Interviewer: The target is a helix-turn-helix domain-containing protein from Pseudomonadota.

Its sequence is: MLAHRLKQARLRAGLSQEKLGKLAGIDPMSASARMNQYERGKHSPDYQLMCRVAEILNMPVSWFYTADDEQARLQEIFYHLDANTRRPLLTQAESLIAANPPSNSSASNGNTAQPTTAN

The starting design, a 78-residue minibinder, is: SRQARIRYLERQLAKYSDEIPGDLTEDDLRDLGENRKEALERAEEAGASEAAVREARRKLRAIREYRALRQQLDALRQ

Folding the sequences together gives this model.
């Protein structure tokens, strides 16, 4: 888990470390200290705790594990779009890939014993 | 008096308590200010609704006012 992303999302949500920890189900007597340790990188929260934290912070859990800022931003954008907006976005992205295929295809030796499905 | 000014500033900061945690460091407040500035810029660039842009502007003004009040209070307590 990337500690700087946890701090960023907590601040965006307007939550103190104590309040976030309590909402995530950490014992109230240790919530502030445990959240501080996570944000300082001294401990990593387990995945189930991160899922609860991500839900509280209204972020996809993957965002907290994505080092590349552009990929993380795309995850955040997509997470907050509704279905009517996601579908055209995906269609546009598919068109871009189709029009600009990757330059290096390791399938150069495409011995295409294509699986002919019996159906 | 200095004590009266301190109590005034504390009351002004308390108006933000629902939105801005009182235990944030100066670095945290700077980071929050940058986050809100970026959110406004994204909203304007994307052509968001007038209501969304107004809320993003309000949030940016709020953190800027909060930081100004905190700086004044810190100066009086030195």
């Amino acid at each position: 888990m990337l500690a700087h992303r946890l701090k960023q999302a907590r601040l965006r949500a307007g939550l103190s470390q104590e309040k976030l920890g309590k909402l995530a189900g950490i014992d109230p007597m240790s919530a502030s200290a445990r959240m501080n340790q996570y944000e300082r990188g001294k401990h990593s929260p387990d995945y189930q705790l991160m899922c609860r934290v991500a839900e509280i912070l209204n972020m996809p859990v993957s965002w907290f594990y994505t080092a590349d800022d552009e990929q993380a931003r795309l995850q955040e954008i997509f997470y907050h779009l509704d279905a009517n907006t996601r579908r055209p976005l995906l269609t546009q992205a598919e068109s871009l890939i189709a029009a600009n295929p990757p330059s290096n295809s390791s399938a150069s030796n495409g011995n295409t014993a294509q699986p002919t499905t019996a159906n | 008096s200095r004590q009266a000014r301190i109590r005034y500033l504390e009351r002004q900061l308390a108006k933000y308590s629902d939105e801005i945690p009182g235990d944030l460091t100066e670095d945290d407040l700077r980071d929050l200010g940058e986050n809100r500035k970026e959110a406004l810029e994204r909203a304007e660039e994307a052509g968001a609704s007038e209501a969304a842009v107004r809320e993003a502007r309000r949030k940016l003004r709020a953190i800027r006012e909060y930081r100004a009040l905190r700086q004044q209070l810190d100066a009086l307590r030195q």

Where do they meet?

Designer: Mainly on a target helix bearing Lys7, Leu11 and Arg12, and the following loop with Gly14 and Leu15, so the site mixes nonpolar surface with positive charge. The binder approaches with a loop and its second helix. All the structures and binding effects we discuss are computed predictions, and none is a measurement.

Interviewer: Each variant is compared with the best design so far, the reference. What happens with D18Q and L24F together?

Designer: Binder Asp18, in helix 1, has no lasting target contact, while Leu24, in the loop, rests against target Leu11. The pair is predicted to improve binding and becomes the reference. Gln18 stays out of contact, but Phe24 covers target Leu11, Gly14 and Leu15. The broader ring plausibly helps, though neither replacement is tested alone.

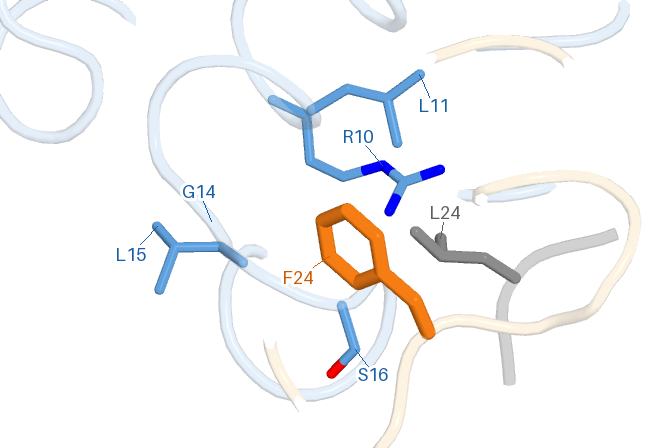
L24F near target Arg10, Leu11, Gly14, Leu15 and Ser16, with the old side chain gray, the new one orange and target residues blue. In every panel, a dashed line is a polar contact in that particular model; the description keeps to bonds found in a majority of the models.

Interviewer: What about L32D, in helix 2?

Designer: Binder Leu32 also lies against target Leu11. This variant ranks far worse, and no reliable bound arrangement emerges. A short, charged side chain is probably costly to strip of water beside a leucine.

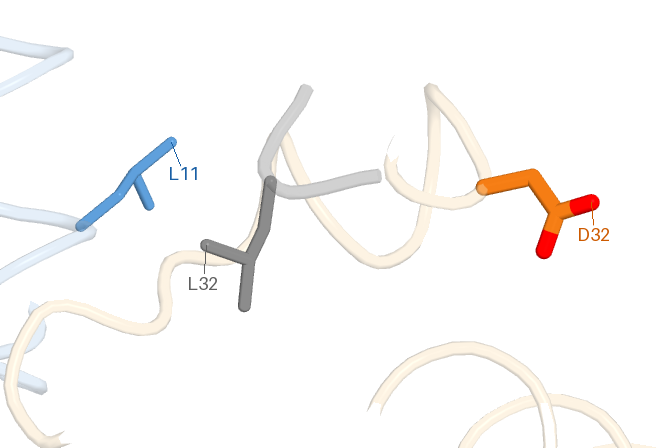
L32D laid onto the earlier design's pose, with target Leu11.

Interviewer: And D23L with F24H, in the loop?

Designer: Binder Asp23 hydrogen-bonds to target Ser16, and Phe24 spans target Leu11, Gly14 and Leu15. Together the replacements are predicted to weaken binding greatly, leaving the binder's placement uncertain. Leucine's side chain cannot hydrogen-bond, and histidine is smaller and more polar than phenylalanine, so either or both could be responsible.

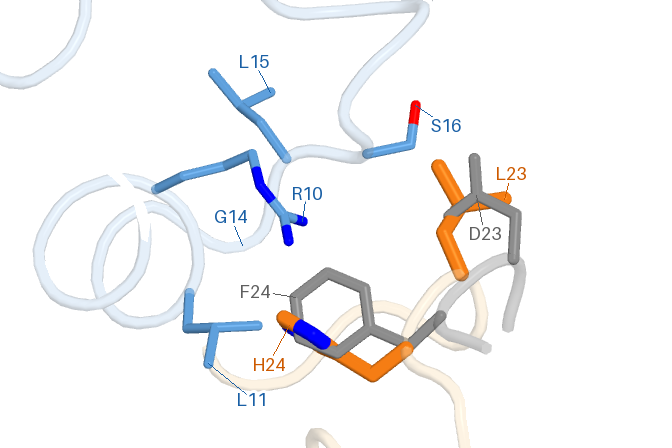
D23L and F24H, with target Arg10, Leu11, Gly14, Leu15 and Ser16.

Interviewer: How does D28Q fare?

Designer: Binder Asp28, in helix 2, forms salt bridges with target Lys7 and Arg10 and touches Leu11. The variant ranks far worse, with no trustworthy model of the complex. Glutamine can hydrogen-bond but is neutral, which suggests that the negative charge matters here.

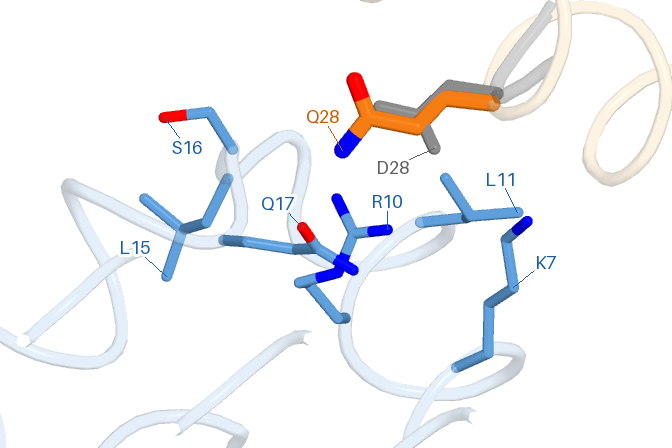
D28Q laid onto the earlier design's pose, with target Lys7, Arg10, Leu11, Leu15, Ser16 and Gln17.

Interviewer: What does P21V do?

Designer: Pro21, in the binder's loop, sits against target Gly14. Valine is predicted to impair binding severely, and its contacts cannot be read with confidence. Both side chains are nonpolar, but proline also restricts the backbone, so it may hold the loop in a shape that fits.

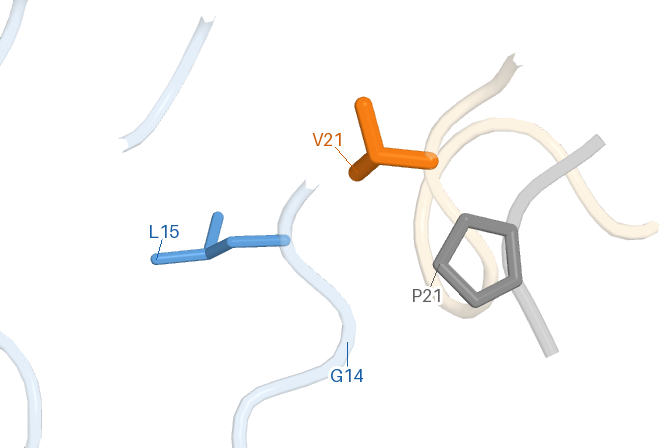
P21V, with target Gly14 and Leu15.

Interviewer: And N35L, in helix 2?

Designer: Binder Asn35 only grazes target Gln8 and Leu11. Leucine is predicted to strengthen binding, and this variant becomes the reference. Leu35 settles against those same residues, so the gain likely comes from turning a marginal contact into a substantial one.

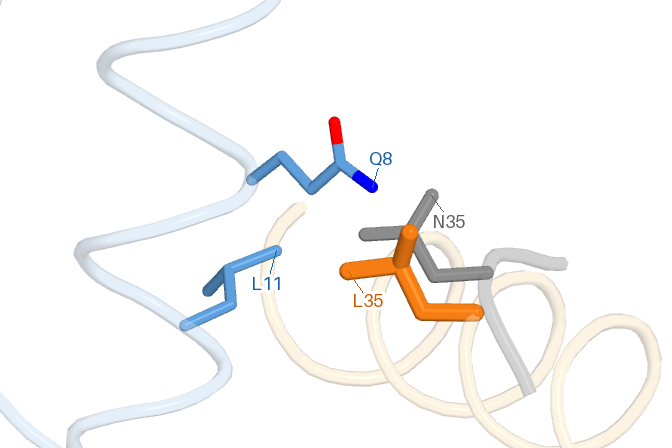
N35L, with target Gln8 and Leu11.

Interviewer: What happens with L32R?

Designer: It replaces the binder leucine resting on target Leu11, and it ranks worse. Arg32 hydrogen-bonds to the backbone of Leu11, while binder Asp28 loses its salt bridge to target Lys7. The new bond apparently fails to repay the lost packing and ion pair. As with aspartate, charge seems a poor substitute for leucine here.

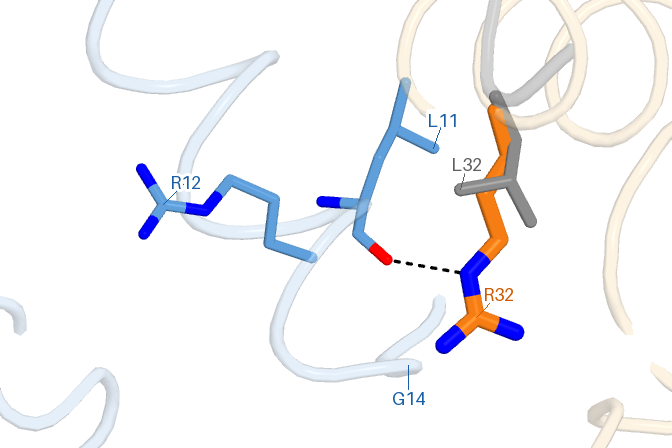
L32R, with target Leu11, Arg12 and Gly14.

Interviewer: How about E19P together with R42E?

Designer: Binder Glu19, in helix 1, makes no consistent target contact, and Arg42, in helix 2, sits near the similarly charged target Arg12. The pair is predicted to impair binding. Neither new residue engages the target, so the contacts do not explain it. Proline can disrupt a helix, but this variant cannot separate the two effects.

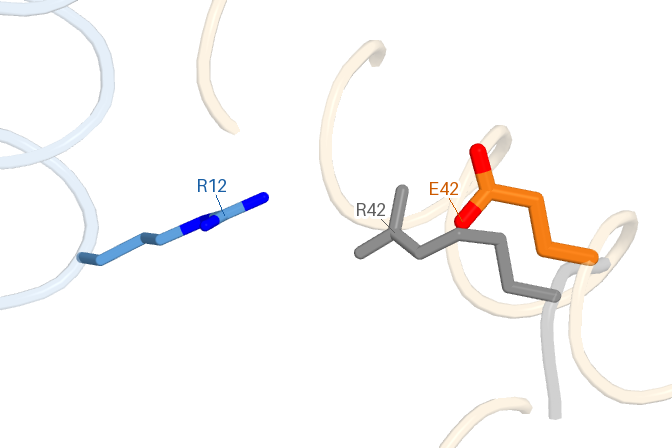
R42E from the paired variant, with target Arg12.

Interviewer: And R42E alone?

Designer: Again the starting point is binder Arg42 near target Arg12. The variant ranks about the same, so the reference keeps arginine. Glu42 finds no steady partner, and removing the like charge brings no evident gain. That points to Pro19 as the likely liability in the pair.

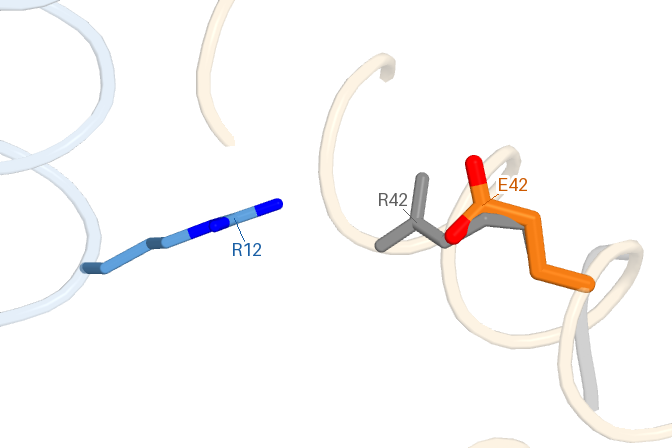
R42E alone, with target Arg12.

Interviewer: What does F24M do?

Designer: In the current reference, binder Phe24 lies across target Leu11, Gly14, Leu15 and Ser16. Methionine is predicted to weaken binding. It keeps Leu11 and Gly14 but loses Leu15 and Ser16. A broad, rigid ring seems to cover this patch better than a flexible chain, which also fits the earlier gain when phenylalanine replaces leucine.

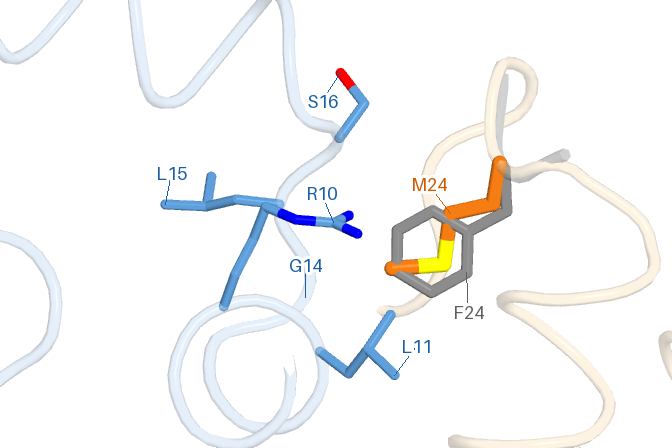
F24M, with target Arg10, Leu11, Gly14, Leu15 and Ser16.

Interviewer: What about R11F, in the binder's first helix?

Designer: Binder Arg11 has no persistent contact with the target. Predicted binding is essentially unchanged, and the replacement is not kept. Phe11 has no such contact either, so the ring presumably has nothing on the target to cover.

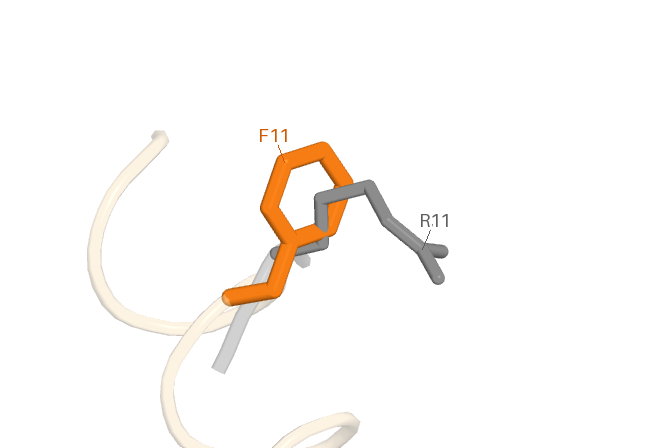
R11F, with no target residue close enough to be drawn.

Interviewer: And K15A, in the same helix?

Designer: Binder Lys15 also lies outside the interface. The variant ranks about level with the reference, which stays as it is. Ala15 does not engage the target, and the longer side chain appears dispensable.

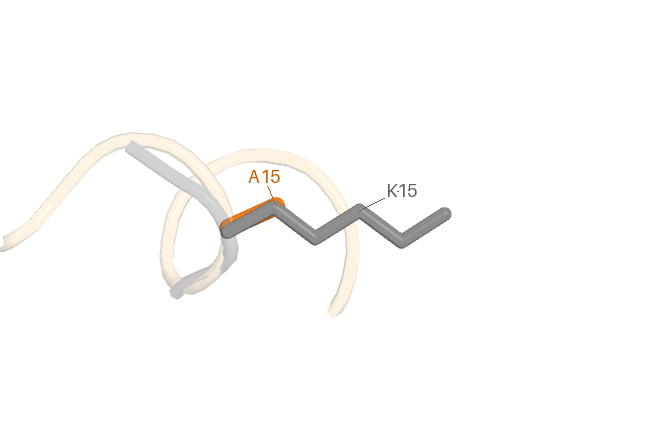
K15A, with no target residue near enough to show.

Interviewer: How does I63A fare, in helix 3?

Designer: Binder Ile63 makes no regular target contact. Alanine ranks better and is carried into the reference. Ala63 is also out of contact, and the change elsewhere is that binder Asp28 comes near target Glu39, a like charge that would hardly help. The contacts leave the gain unexplained, though a smaller side chain might let the binder's helices settle differently.

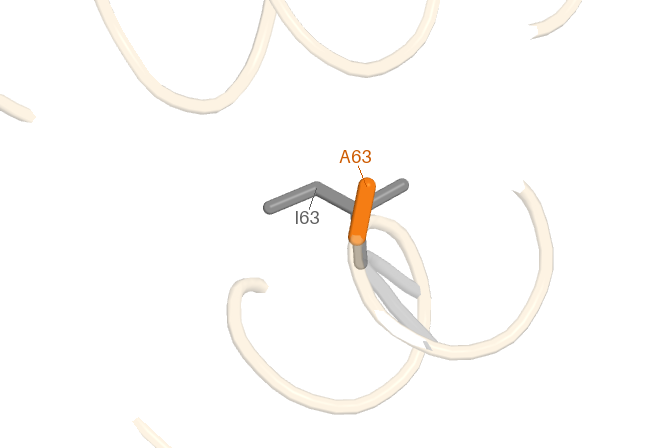
I63A, with no target residue within drawing range.

Interviewer: What about A63L at that position?

Designer: Binder Ala63 has no target partner to lose. Leucine is predicted to impair binding, so alanine stays. Leu63 is likewise off the interface, but binder Pro21 loses its contact with target Leu15, and Asp28 is no longer near target Glu39. Since alanine outranks both isoleucine and leucine, bulk here may indirectly alter how the binding face is presented.

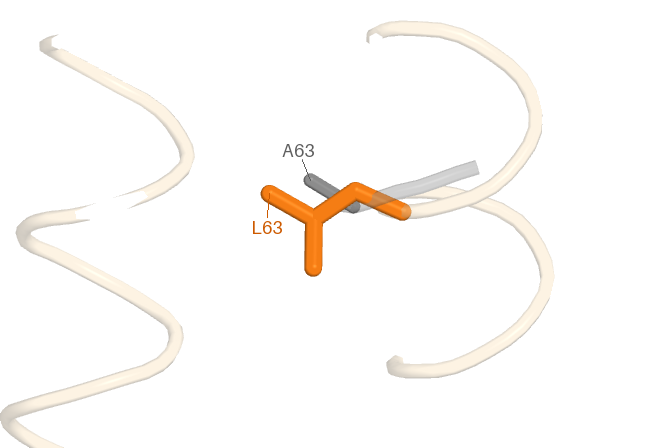
A63L, with no target residue close enough to appear.

Interviewer: What happens with D31Y, in helix 2?

Designer: Binder Asp31 lies against target Lys7 and forms a salt bridge with it. The variant ranks far worse. Tyr31 touches target Lys7, Gln8 and Leu11, and binder Asp27 picks up a salt bridge to Lys7. Wider contact and a substitute ion pair apparently cannot make up for a small acid at this exact position.

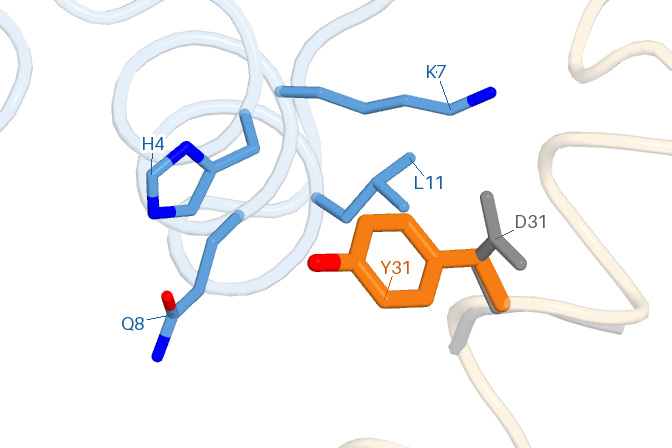
D31Y, with target His4, Lys7, Gln8 and Leu11.

Interviewer: And L35D?

Designer: Binder Leu35 nestles against target Gln8 and Leu11. Aspartate leaves predicted binding about the same, so leucine remains. Asp35 instead contacts target Arg12 and forms a salt bridge with it. This position seems to have two comparable options, nonpolar packing or charge pairing, and the original asparagine does neither well.

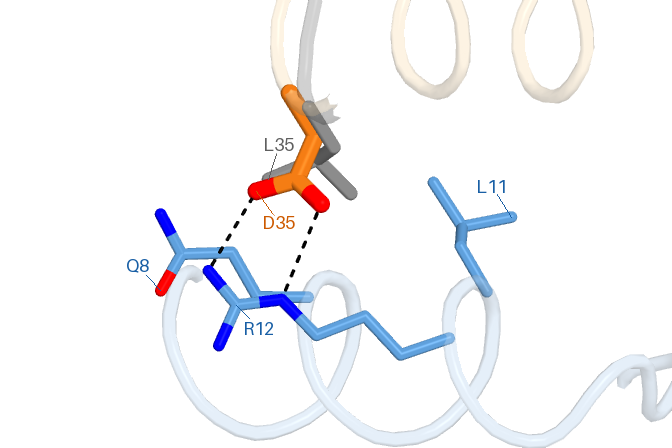
L35D, with target Gln8, Leu11 and Arg12.

Interviewer: What does D28K do?

Designer: Binder Asp28 pairs with target Lys7 and Arg10, touches Leu11 and sits near Glu39. Reversing its charge is predicted to weaken binding sharply, and the binder cannot be placed reliably. Lysine would probably be repelled by Lys7 and Arg10, whatever attraction Glu39 offers. Together with the glutamine result, this argues for an acid here.

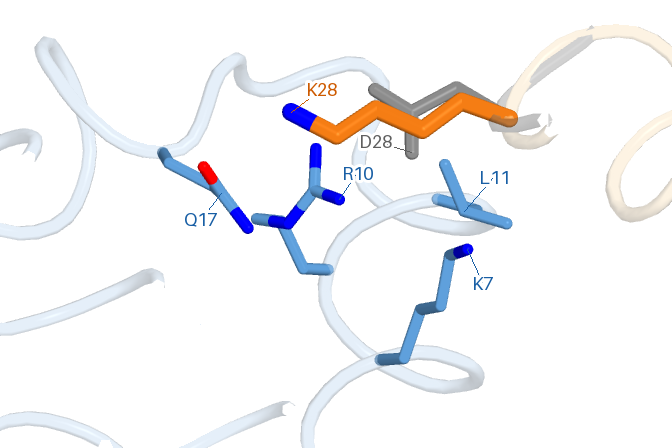
D28K, with target Lys7, Arg10, Leu11 and Gln17.

Interviewer: How about D27A with L32K?

Designer: In binder helix 2, Asp27 just brushes target Lys7, and Leu32 leans on target Leu11. The pair ranks far worse. Ala27 still skims Lys7, while Lys32 hydrogen-bonds to the backbone of Leu11. The binder shifts, taking its Pro21 off target Leu15 and its Asp28 away from target Glu39. The other charged replacements at 32 make lysine the likelier cause, although it is not isolated.

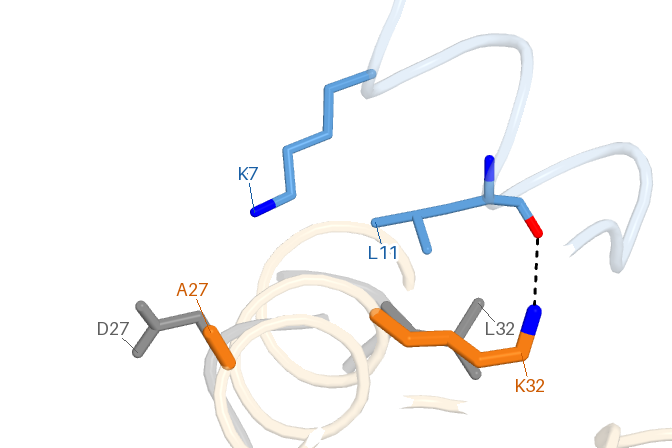
D27A and L32K, with target Lys7 and Leu11.

Interviewer: Which design comes out best overall?

Designer: The one carrying D18Q, L24F, N35L and I63A. It ranks far better than the start, and its interface is predicted with confidence.

Its sequence is: SRQARIRYLERQLAKYSQEIPGDFTEDDLRDLGELRKEALERAEEAGASEAAVREARRKLRAAREYRALRQQLDALRQ

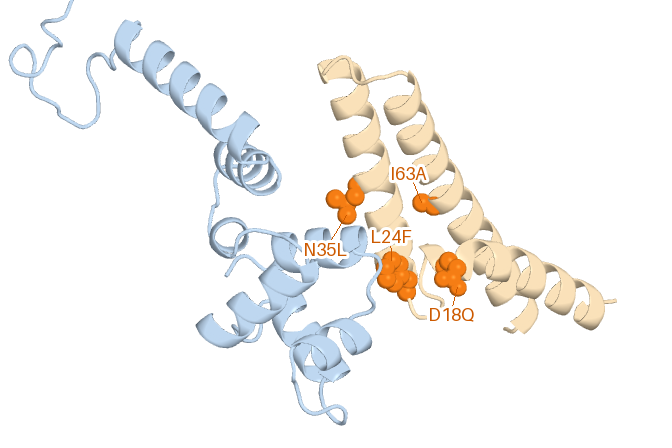
The whole final complex, with the target pale blue, the binder pale orange and side chains that differ from the start as orange spheres.

Interviewer: So what does this target want from a binder?

Designer: The predictions favor nonpolar cover for target Leu11 and the neighboring loop, with acids alongside. On the binder, that means an aromatic phenylalanine at 24, leucine at 32 and proline at 21. Binder Asp28 pairs with target Lys7 and Arg10, and Asp31 also pairs with Lys7. Binder Asp23 adds a hydrogen bond to target Ser16, though its separate worth is untested. Position 35 accepts either leucine against target Gln8 and Leu11 or aspartate paired with Arg12. Away from the interface, small alanine is preferred at 63, while the replacements tried at binder positions 11, 15 and 42 make little difference.

The predictions disfavor charge at 32, losing the acid at 28 or 31, a narrower side chain at 24, valine at 21, bulk at 63 and probably proline at 19. Touching more of the target is not enough if it costs a well-placed salt bridge.